# Side-chain replacements in a minibinder for CheW

Target, the purine-binding chemotaxis protein CheW from a Gammaproteobacteria bacterium (possibly one domain of it): MGREWVGVALRMAGDLYLVAREETREVLGVPASTTRVPGARSWIKGLANVRGQLLPIIDLRHFLGSGVTPVTRNTRVVVVNHREIPAGLLVDEVLGFRRFAESEFSGDAPPTVARCERYLAGAFRRGEEQWPVLSLRQVLESPAFTEAAA

Starting minibinder, 83 residues: MKKKKKKEEEEDVNLWRIFLKYQKKFKKIRSRLRQEKRRRGGGDDDEDDEEELEKLIDEAFEIIVREFYKDFQEEKRRRRRRR

Modelled complex:
């Protein structure tokens, strides 16, 4: 009996990652402007008014040490679904939903994603392909992330 | 050997709580502005009135961001003094 798992596929620095649908609230375009927060970590891009909501904009790729996310036509903000951390995460691209049988899941993370390995919950395998699962909860609740001031 | 508890580091102050605080403040101010518009204009569909509301919300956002910045910098200074 295989239960279905649904995630959002996103791209960071050329690699694809899955994020559980439950960890995301919505996907948005990049805000037209952000207000910088002097003294915050460099990966905190600023604060935006997104449809009347104040939203901190975070460069997730930059936080992970994988360079600065370029703002292109494909760049998106993934608004996290988290009780205590109100954030929008910049990612290079969002490729939509992907569905897997839970039996396709392995707790072993792909070895090629070392920069975010400690935040990986595992991977889904389909044939020769591996789709690493990034845990936003582990990112957002890590000491490195929760210390927002430099 | 004495045991040091992490309570003295104040790093249990999650600076993300400051972000959440001001997100809630902005939401409340936005709601009040919309309610006041309904009270004064009552069903007026004039585009000038809707544009005026958006301008007021933008101004409130700028004020909230300034308050956030002051609070954030003060908390940052508090953490430095205790290092």
């Amino acid at each position: 009996m295989g239960r279905e798992w649904v995630g959002v596929a996103l791209r960071m620095a050329g690699d694809l990652y899955l994020v559980a649908r439950e960890e995301t609230r919505e996907v948005l375009g990049v805000p037209a402007s952000t207000t910088r927060v002097p003294g915050a970590r460099s990966w905190i891009k600023g604060l935006a008014n997104v449809r009347g909501q104040l939203l901190p904009i975070i460069d997730l790729r930059h936080f992970l040490g994988s360079g600065v996310t370029p703002v292109t036509r494909n760049t998106r903000v993934v608004v996290v679904n988290h009780r205590e951390i109100p954030a929008g995460l910049l990612v290079d691209e969002v490729l939509g939903f992907r569905r897997f049988a839970e039996s396709e899941f392995s707790g072993d993370a792909p070895p090629t994603v070392a920069r975010c390995e400690r935040y990986l919950a595992g991977a889904f395998r389909r044939g020769e392909e591996q789709w690493p699962v990034l845990s936003l909860r582990q990112v957002l609740e890590s000491p490195a992330f929760t210390e927002a001031a430099a | 050997m004495k045991k040091k508890k992490k309570k003295e580091e104040e790093e249990d102050v999650n600076l993300w709580r400051i972000f959440l605080k001001y997100q809630k403040k902005f939401k409340k101010i936005r709601s009040r502005l919309r309610q006041e518009k309904r009270r004064r204009g009552g069903g007026d569909d004039d585009e000038d009135d809707e544009e005026e509301l958006e301008k007021l919300i933008d101004e409130a956002f700028e004020i909230i961001v300034r308050e956030f910045y002051k609070d954030f910098q003060e908390e940052k200074r508090r953490r430095r003094r205790r290092r």

The site on CheW includes strand residues Leu47, Asn49, Leu54, Pro56 and Ile58, loop residues such as Val37, Pro38, Ile44, Gly52 and Ile85, and helical Phe145. The binder lays two helices across this largely nonpolar surface. All structures and binding effects described here are computed, and none is measured.

Every replacement is in the binder. Each variant is built on and compared with the template, the best design so far, which is initially the starting sequence.

## 1. W16M

What happens when methionine replaces Trp16 in helix 1?

Prediction: The variant comes out far behind. Trp16 spreads across the target's Ile44, Pro56, Ile58, Ile85, Phe145, Thr146 and Ala148, and hydrogen-bonds to the Phe145 backbone. Met16 retains only the packing against Phe145, although binder Leu15 now reaches Ile44. A slender, flexible chain probably cannot cover this broad hydrophobic patch as a ring does.

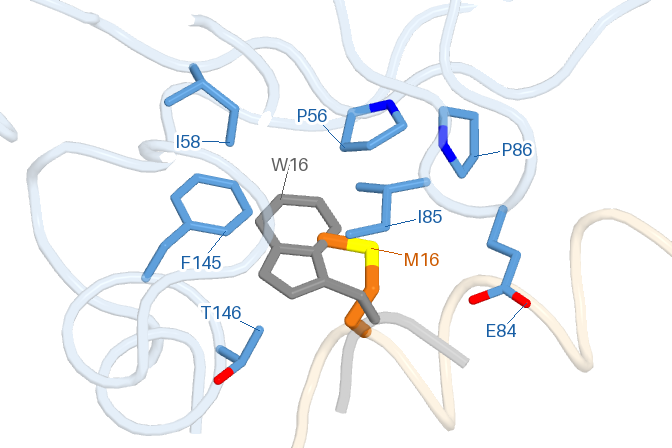
W16M is shown near target Pro56, Ile58, Ile85 and Phe145, with the old side chain gray, the new one orange and target residues blue. The close-ups each come from a single predicted structure, whose polar contacts are dashed; a bond that most other predictions lack is treated as absent in the text.

## 2. F61S + K76T

How do two small hydroxyl-bearing residues fare in helix 2?

Prediction: The pair is predicted to be strongly deleterious, and no reliable binding pose emerges. In the template, Phe61 rests on the target's Leu47, Ala48, Asn49 and Leu54, while Lys76 hydrogen-bonds to the Gly39 backbone and touches Ala149. Serine would leave the strand leucines less covered and threonine lacks lysine's reach, so either could contribute.

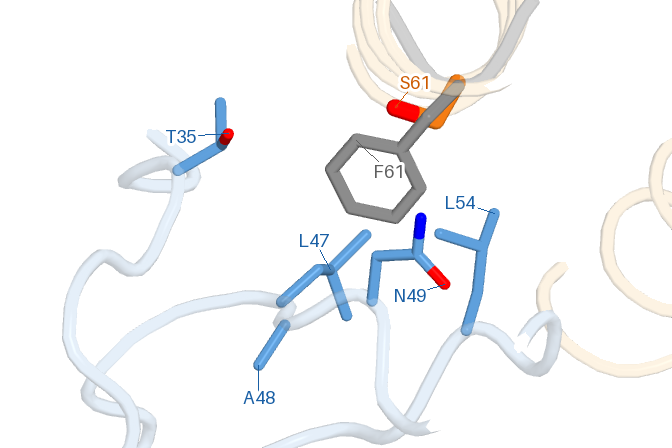
F61S is shown with target Leu47, Ala48, Asn49 and Leu54.

## 3. F26M

What does methionine do in place of Phe26 in helix 1?

Prediction: This replacement is expected to enhance affinity. Phe26 lies against the target's Asn49, Gly52, Gln53 and Leu54, whereas Met26 keeps just Gly52. The smaller footprint does not explain the gain, though a flexible chain may settle more easily beside this turn in the target. F26M enters the template.

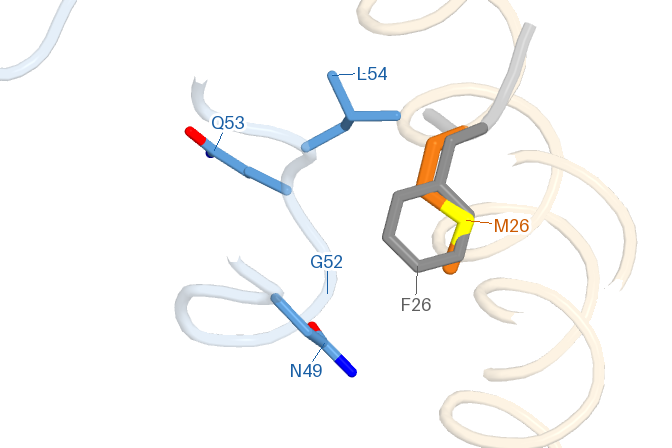
F26M is shown with target Asn49, Gly52, Gln53 and Leu54.

## 4. K7R + N14A + F61M

What follows from two loop replacements together with methionine in helix 2?

Prediction: The variant falls far behind and cannot be placed dependably on CheW. In the template, Lys7 has no lasting target partner and Asn14 only grazes the target's Thr146. That makes the loss of Phe61's flat ring over target Leu47 and Leu54 the likeliest cause, although it is not isolated.

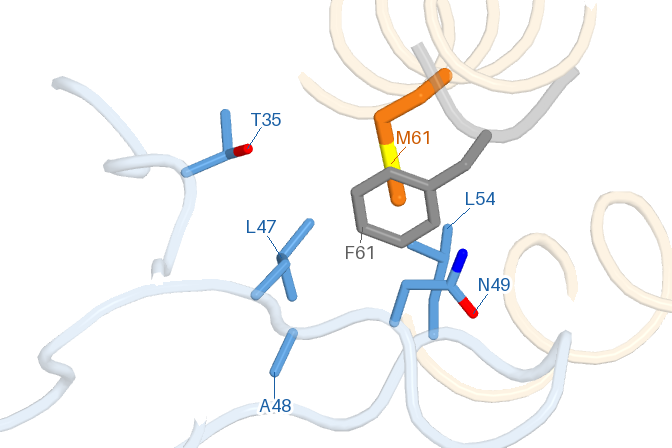
F61M is shown with target Thr35, Leu47, Asn49 and Leu54.

## 5. W16E + M26P + R30K

How does helix 1 respond to glutamate, proline and lysine?

Prediction: Affinity is expected to drop sharply, and the pose becomes uncertain. Glu16 would put a charge where tryptophan covers the target's Pro56, Ile58, Ile85 and Phe145. Proline at 26, where methionine meets target Gly52, tends to disrupt a helix. Lys30 keeps the charge of Arg30 but might not reproduce its hydrogen bond to the target's Arg51 backbone. These effects cannot be separated.

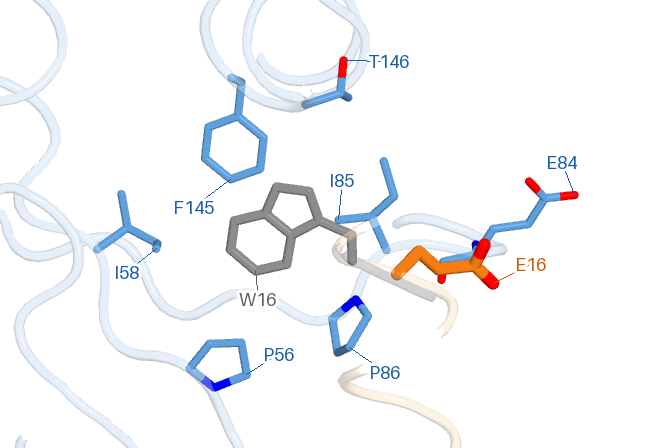
W16E is shown with target Pro56, Ile58, Ile85 and Phe145.

## 6. Y69N

What is the effect of asparagine in place of Tyr69 in helix 2?

Prediction: The change is predicted to be neutral, so the template stays. Tyr69 leans on the target's Pro38, while Asn69 instead hydrogen-bonds to the Arg36 backbone. Binder Phe19 also loses touch with target Ile44. The loop beside position 69 appears to accept either a ring or a small polar partner.

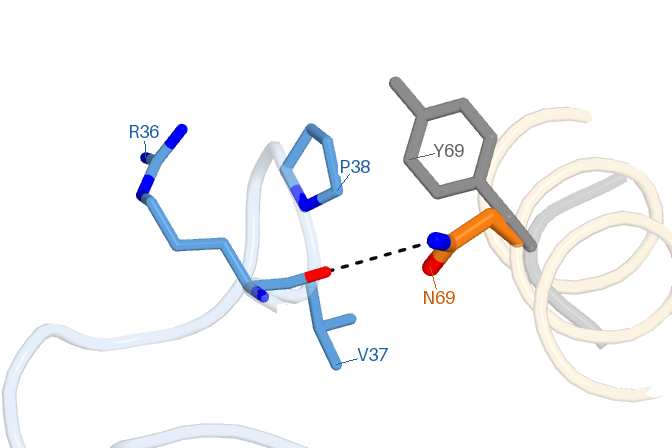
Y69N is shown with target Arg36, Val37 and Pro38.

## 7. W16F

How does phenylalanine compare with Trp16?

Prediction: It comes out behind. Phe16 still covers the target's Pro56, Ile58, Ile85 and Phe145, but gives up Thr146 and has no ring NH to donate to the Phe145 backbone. Elsewhere, binder Phe19 leaves Ile44, and Phe72 takes over from Lys76 in packing against Gly39. The retained ring may be why the setback is milder than with methionine.

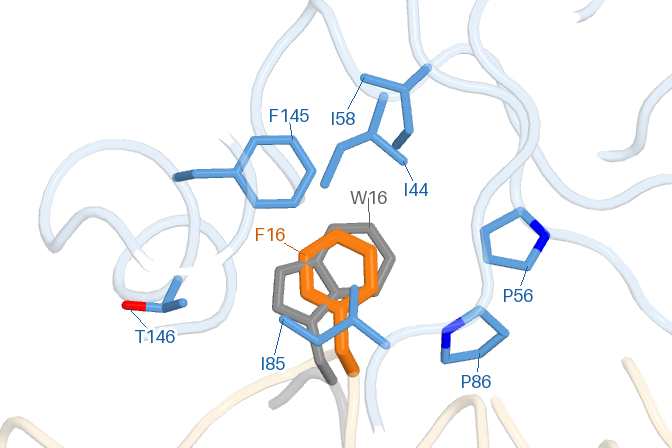
W16F is shown with target Pro56, Ile58, Ile85, Phe145 and Thr146.

## 8. L15I + F68V

What happens with a β-branched residue in each helix?

Prediction: The pair is predicted to be beneficial. Leu15 sits against the target's Ala148 and Ala149, while Ile15 only brushes Ala40, Ile44 and Ala148. Val68 keeps Phe68's contact with target Leu47 but releases Val37, which binder Phe19 now reaches. Binder Phe72 gains target Gly39 as Lys76 loses its hydrogen bond and packing there.

Less bulk at 68 may let neighboring rings settle against the target, but neither replacement is tested alone. Both join F26M in the template.

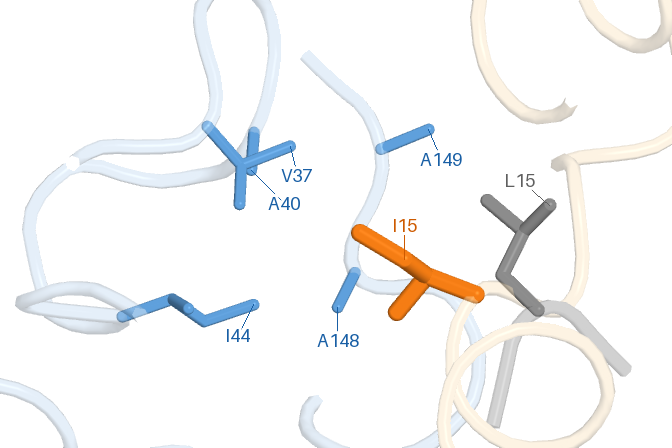
L15I is shown with target Ala40, Ile44, Ala148 and Ala149.

## 9. M26F + F72G + Q73N

What comes of restoring Phe26 while shortening two neighbors in helix 2?

Prediction: A large loss of affinity is expected, with no trustworthy pose. In the template, Met26 only skims the target's Gly52 and Leu54. Phe72 covers Val37, Gly39, Ala40 and Ala149, and Gln73 hydrogen-bonds to the Pro38 backbone. Glycine removes that cover and favors helices poorly, while asparagine shortens the donor. Since the starting design docks with Phe26, the helix 2 changes are the stronger suspects.

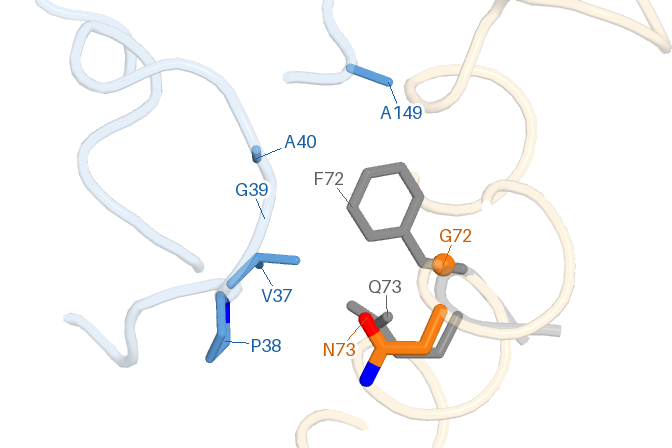
F72G + Q73N is shown near target Val37, Pro38, Gly39 and Ala40, with the variant laid onto the earlier design's pose.

## 10. E9P

What does proline do in the binder's N-terminal loop?

Prediction: Essentially no change is predicted, and the template is kept. Neither Glu9 nor Pro9 has a persistent contact with CheW. Removing a charge and restricting the backbone seem to matter little away from the interface.

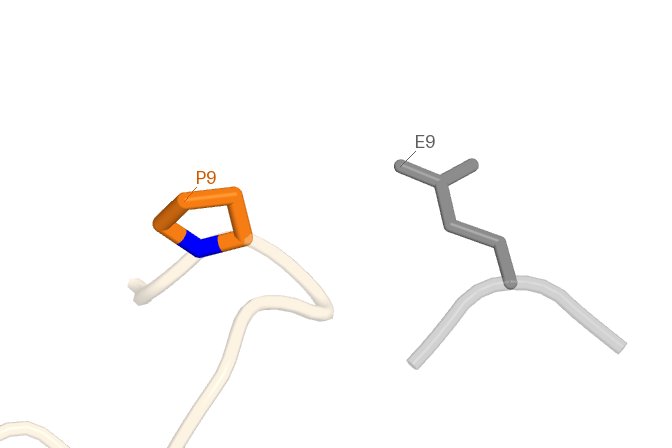
E9P is shown with the old binder laid onto the new pose and no target residue close enough to draw.

## 11. W16Y + M26E + K76H

How do tyrosine, glutamate and histidine fare together across the two helices?

Prediction: They come out far behind, without a well-defined complex. Template Met26 and Lys76 touch the target only lightly, whereas Trp16 is extensively engaged. Tyr16 could push a hydroxyl into the nonpolar patch around target Ile58 and Ile85, and Glu26 would bring a charge near Leu54. Both are plausible costs, and His76 cannot be excluded.

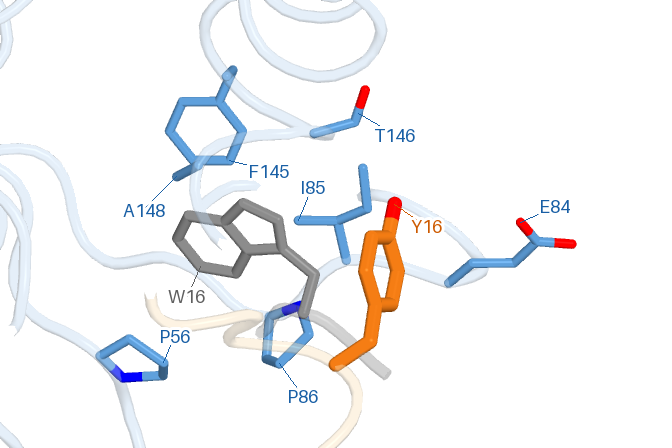
W16Y is shown with target Pro56, Ile85, Phe145 and Thr146.

## 12. W16F + R30T + Y69N

What happens when two earlier replacements are combined with threonine at 30 in helix 1?

Prediction: The combination is expected to enhance affinity. Phe16 holds the target's Ile58, Ile85 and Phe145, giving up tryptophan's hydrogen bond and its contacts with Pro56 and Thr146. Like Arg30, Thr30 touches target Gly52, but it hydrogen-bonds to that residue's backbone instead of Arg51's. Binder Arg34 takes over the Arg51 bond. Asn69 trades tyrosine's packing on Pro38 for light contact along target residues 36 to 38.

On an earlier template, W16F alone is predicted to be deleterious and Y69N neutral. The new bonding around Thr30 is therefore a tempting explanation, but the background has also changed and R30T is never isolated. All three replacements are carried forward.

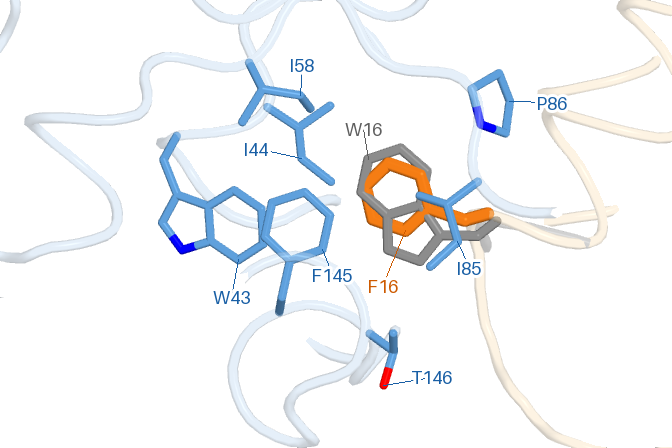
W16F is shown with target Ile44, Ile58, Ile85 and Phe145.

## 13. F16V + F72H

What results from exchanging a phenylalanine in each helix?

Prediction: The variant comes out behind. Val16 keeps the target's Ile85 and Phe145 but no longer reaches Ile58. His72 keeps Val37 and Gly39 but loses Ala40 and Ala148. Each new side chain is smaller, and histidine is more polar, so thinner hydrophobic coverage at either site could account for the result.

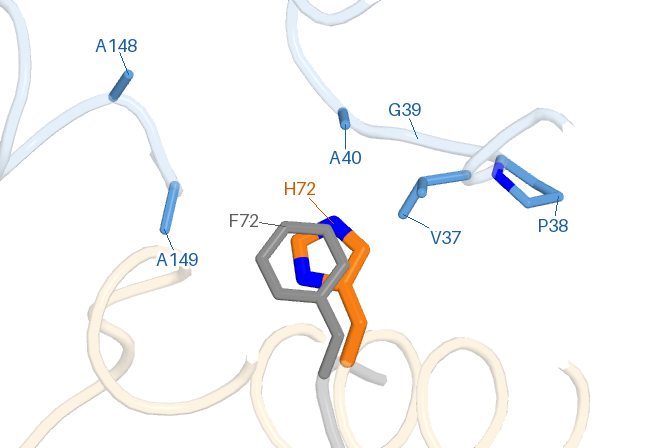
F72H is shown with target Val37, Gly39, Ala40 and Ala148.

## 14. D58T + N69W + Q73Y

How does helix 2 take a threonine and two aromatic residues?

Prediction: The set is predicted to be neutral and is not retained. Trp69 goes beyond asparagine's light touch, packing against the target's Thr35, Val37 and Pro38 and hydrogen-bonding to the Arg36 backbone. However, Thr58 loses Asp58's hydrogen bond to target Asn49, and Tyr73 loses Gln73's bond to the Pro38 backbone. Gains and losses may cancel, or each may matter little.

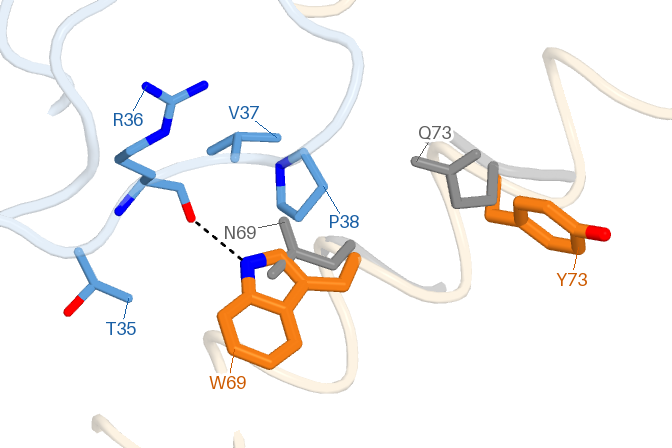
N69W + Q73Y is shown with target Thr35, Arg36, Val37 and Pro38.

## 15. I15F + L20R

What do two larger side chains do in helix 1?

Prediction: They are expected to reduce affinity greatly. Phe15 keeps Ile15's contact with target Ile44 and swaps Ala148 for Val37. Leu20 rests on the target's Glu84 and Pro86, but Arg20 merely grazes Glu84 despite their opposite charges.

Binder Phe19 moves from Val37 and Ile44 toward Leu54 and Pro86. Binder Gln23 loses its hydrogen bond to the Leu54 backbone, though Asn69 gains one to the Arg36 backbone. Crowding at 15 and lost nonpolar contact at 20 may together unsettle helix 1.

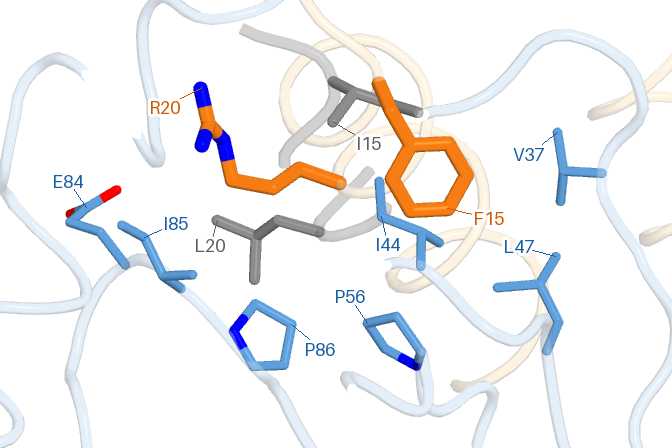
I15F + L20R is shown with target Val37, Ile44, Glu84 and Pro86.

## 16. I15F + K37V + V68F

How does Phe15 fare alongside valine at 37 and a restored Phe68?

Prediction: This combination is predicted to be deleterious. Binder position 37 stays clear of the target with either residue. Phe15 touches target Ile44 and Ala149 rather than Ile44 and Ala148, and Phe68 adds target Val37 to Leu47.

Binder Phe19 again leaves Val37 and Ile44, now for Leu54, Leu55 and Pro86, while Phe16 loses Ile58. Both variants containing I15F shift Phe19, suggesting that a ring at 15 competes for its space.

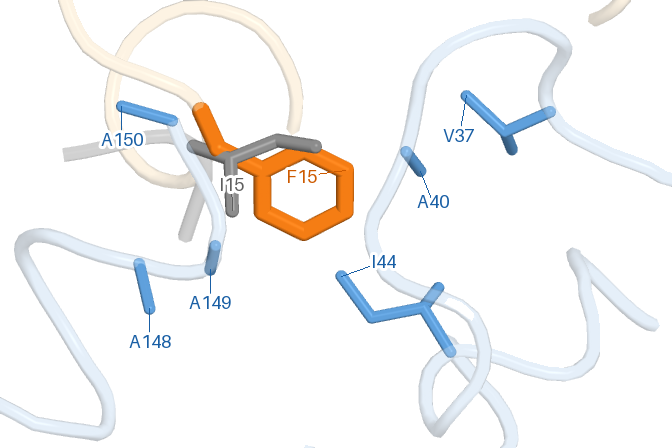
I15F is shown with target Val37, Ile44, Ala148 and Ala149.

## 17. F16W + F61L + R79E

What happens when Trp16 returns with leucine and glutamate in helix 2?

Prediction: The variant comes out far behind. Trp16 regains its hydrogen bond to the target's Phe145 backbone and adds Pro56, Pro86, Ala87 and Thr146 to phenylalanine's contacts. Leu61 keeps target Asn49 and Leu54 but loses Leu47 and Ala48. Position 79 has no stable partner before or after. Elsewhere, binder Met26 leaves Gly52 and Asn69 settles on Pro38.

Every variant that removes Phe61 fares very poorly, which points to that ring, although other replacements always accompany its loss.

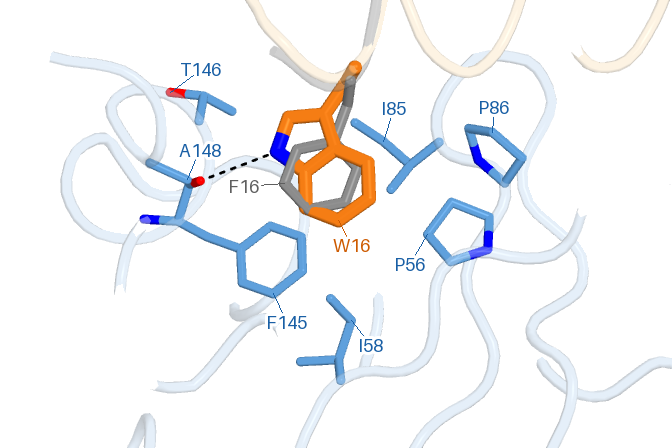
F16W is shown with target Pro56, Ile58, Ile85, Phe145 and Thr146.

## 18. Q23H

How does histidine compare with Gln23 in helix 1?

Prediction: The two come out about level, and Gln23 stays. Both hydrogen-bond to the target's Leu54 backbone and touch Pro86, with histidine packing against Gln53 instead of Leu54. Preserving the backbone bond may be what makes the exchange tolerable.

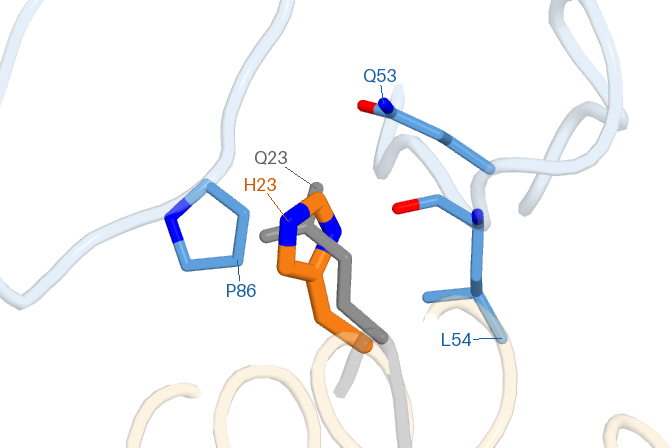
Q23H is shown with target Gln53, Leu54 and Pro86.

## The resulting design

The best design overall is variant 12, carrying L15I + W16F + F26M + R30T + F68V + Y69N. It comes out far ahead of the start in the prediction, with a confidently modelled interface.

Final sequence: MKKKKKKEEEEDVNIFRIFLKYQKKMKKITSRLRQEKRRRGGGDDDEDDEEELEKLIDEAFEIIVREVNKDFQEEKRRRRRRR

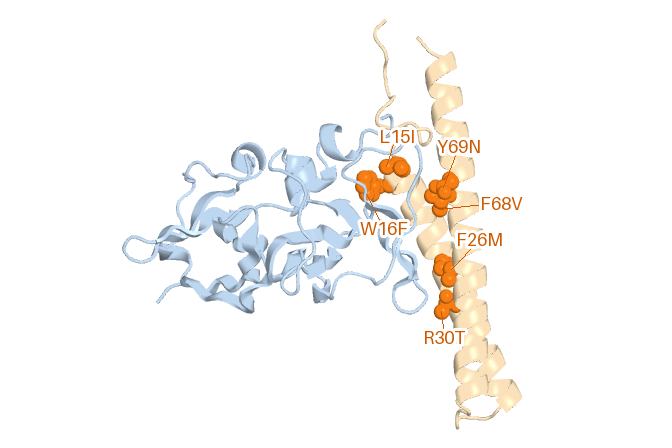
The whole final complex shows the target in pale blue, the binder in pale orange and the side chains that differ from the start as orange spheres.

## What CheW wants from a binder

The predictions favor an aromatic framework. Binder position 16 suits tryptophan or, in the final context, phenylalanine against target Ile58, Ile85 and Phe145. Phe61 covers the strand residues around Leu47 and Leu54, and Phe72 covers the loop from Val37 to Ala40. Phe19, never replaced, spans Val37, Ile44, Leu47 and Pro56.

Around these rings, the predictions favor moderate nonpolar side chains: binder Ile15, Leu20, Met26 and Val68. Polar residues do well where they meet the target's backbone, with glutamine or histidine at 23 bonding to Leu54, Thr30 to Gly52 and Arg34 to Arg51. Binder positions 9 and 69 appear tolerant.

The predictions argue against a nonaromatic residue at 16, removing Phe61 or Phe72, crowding position 15, and placing a charge at 20 or 26. Most of those warnings rest on combined replacements, so they are inferences about individual positions. A larger footprint alone does not ensure better predicted binding.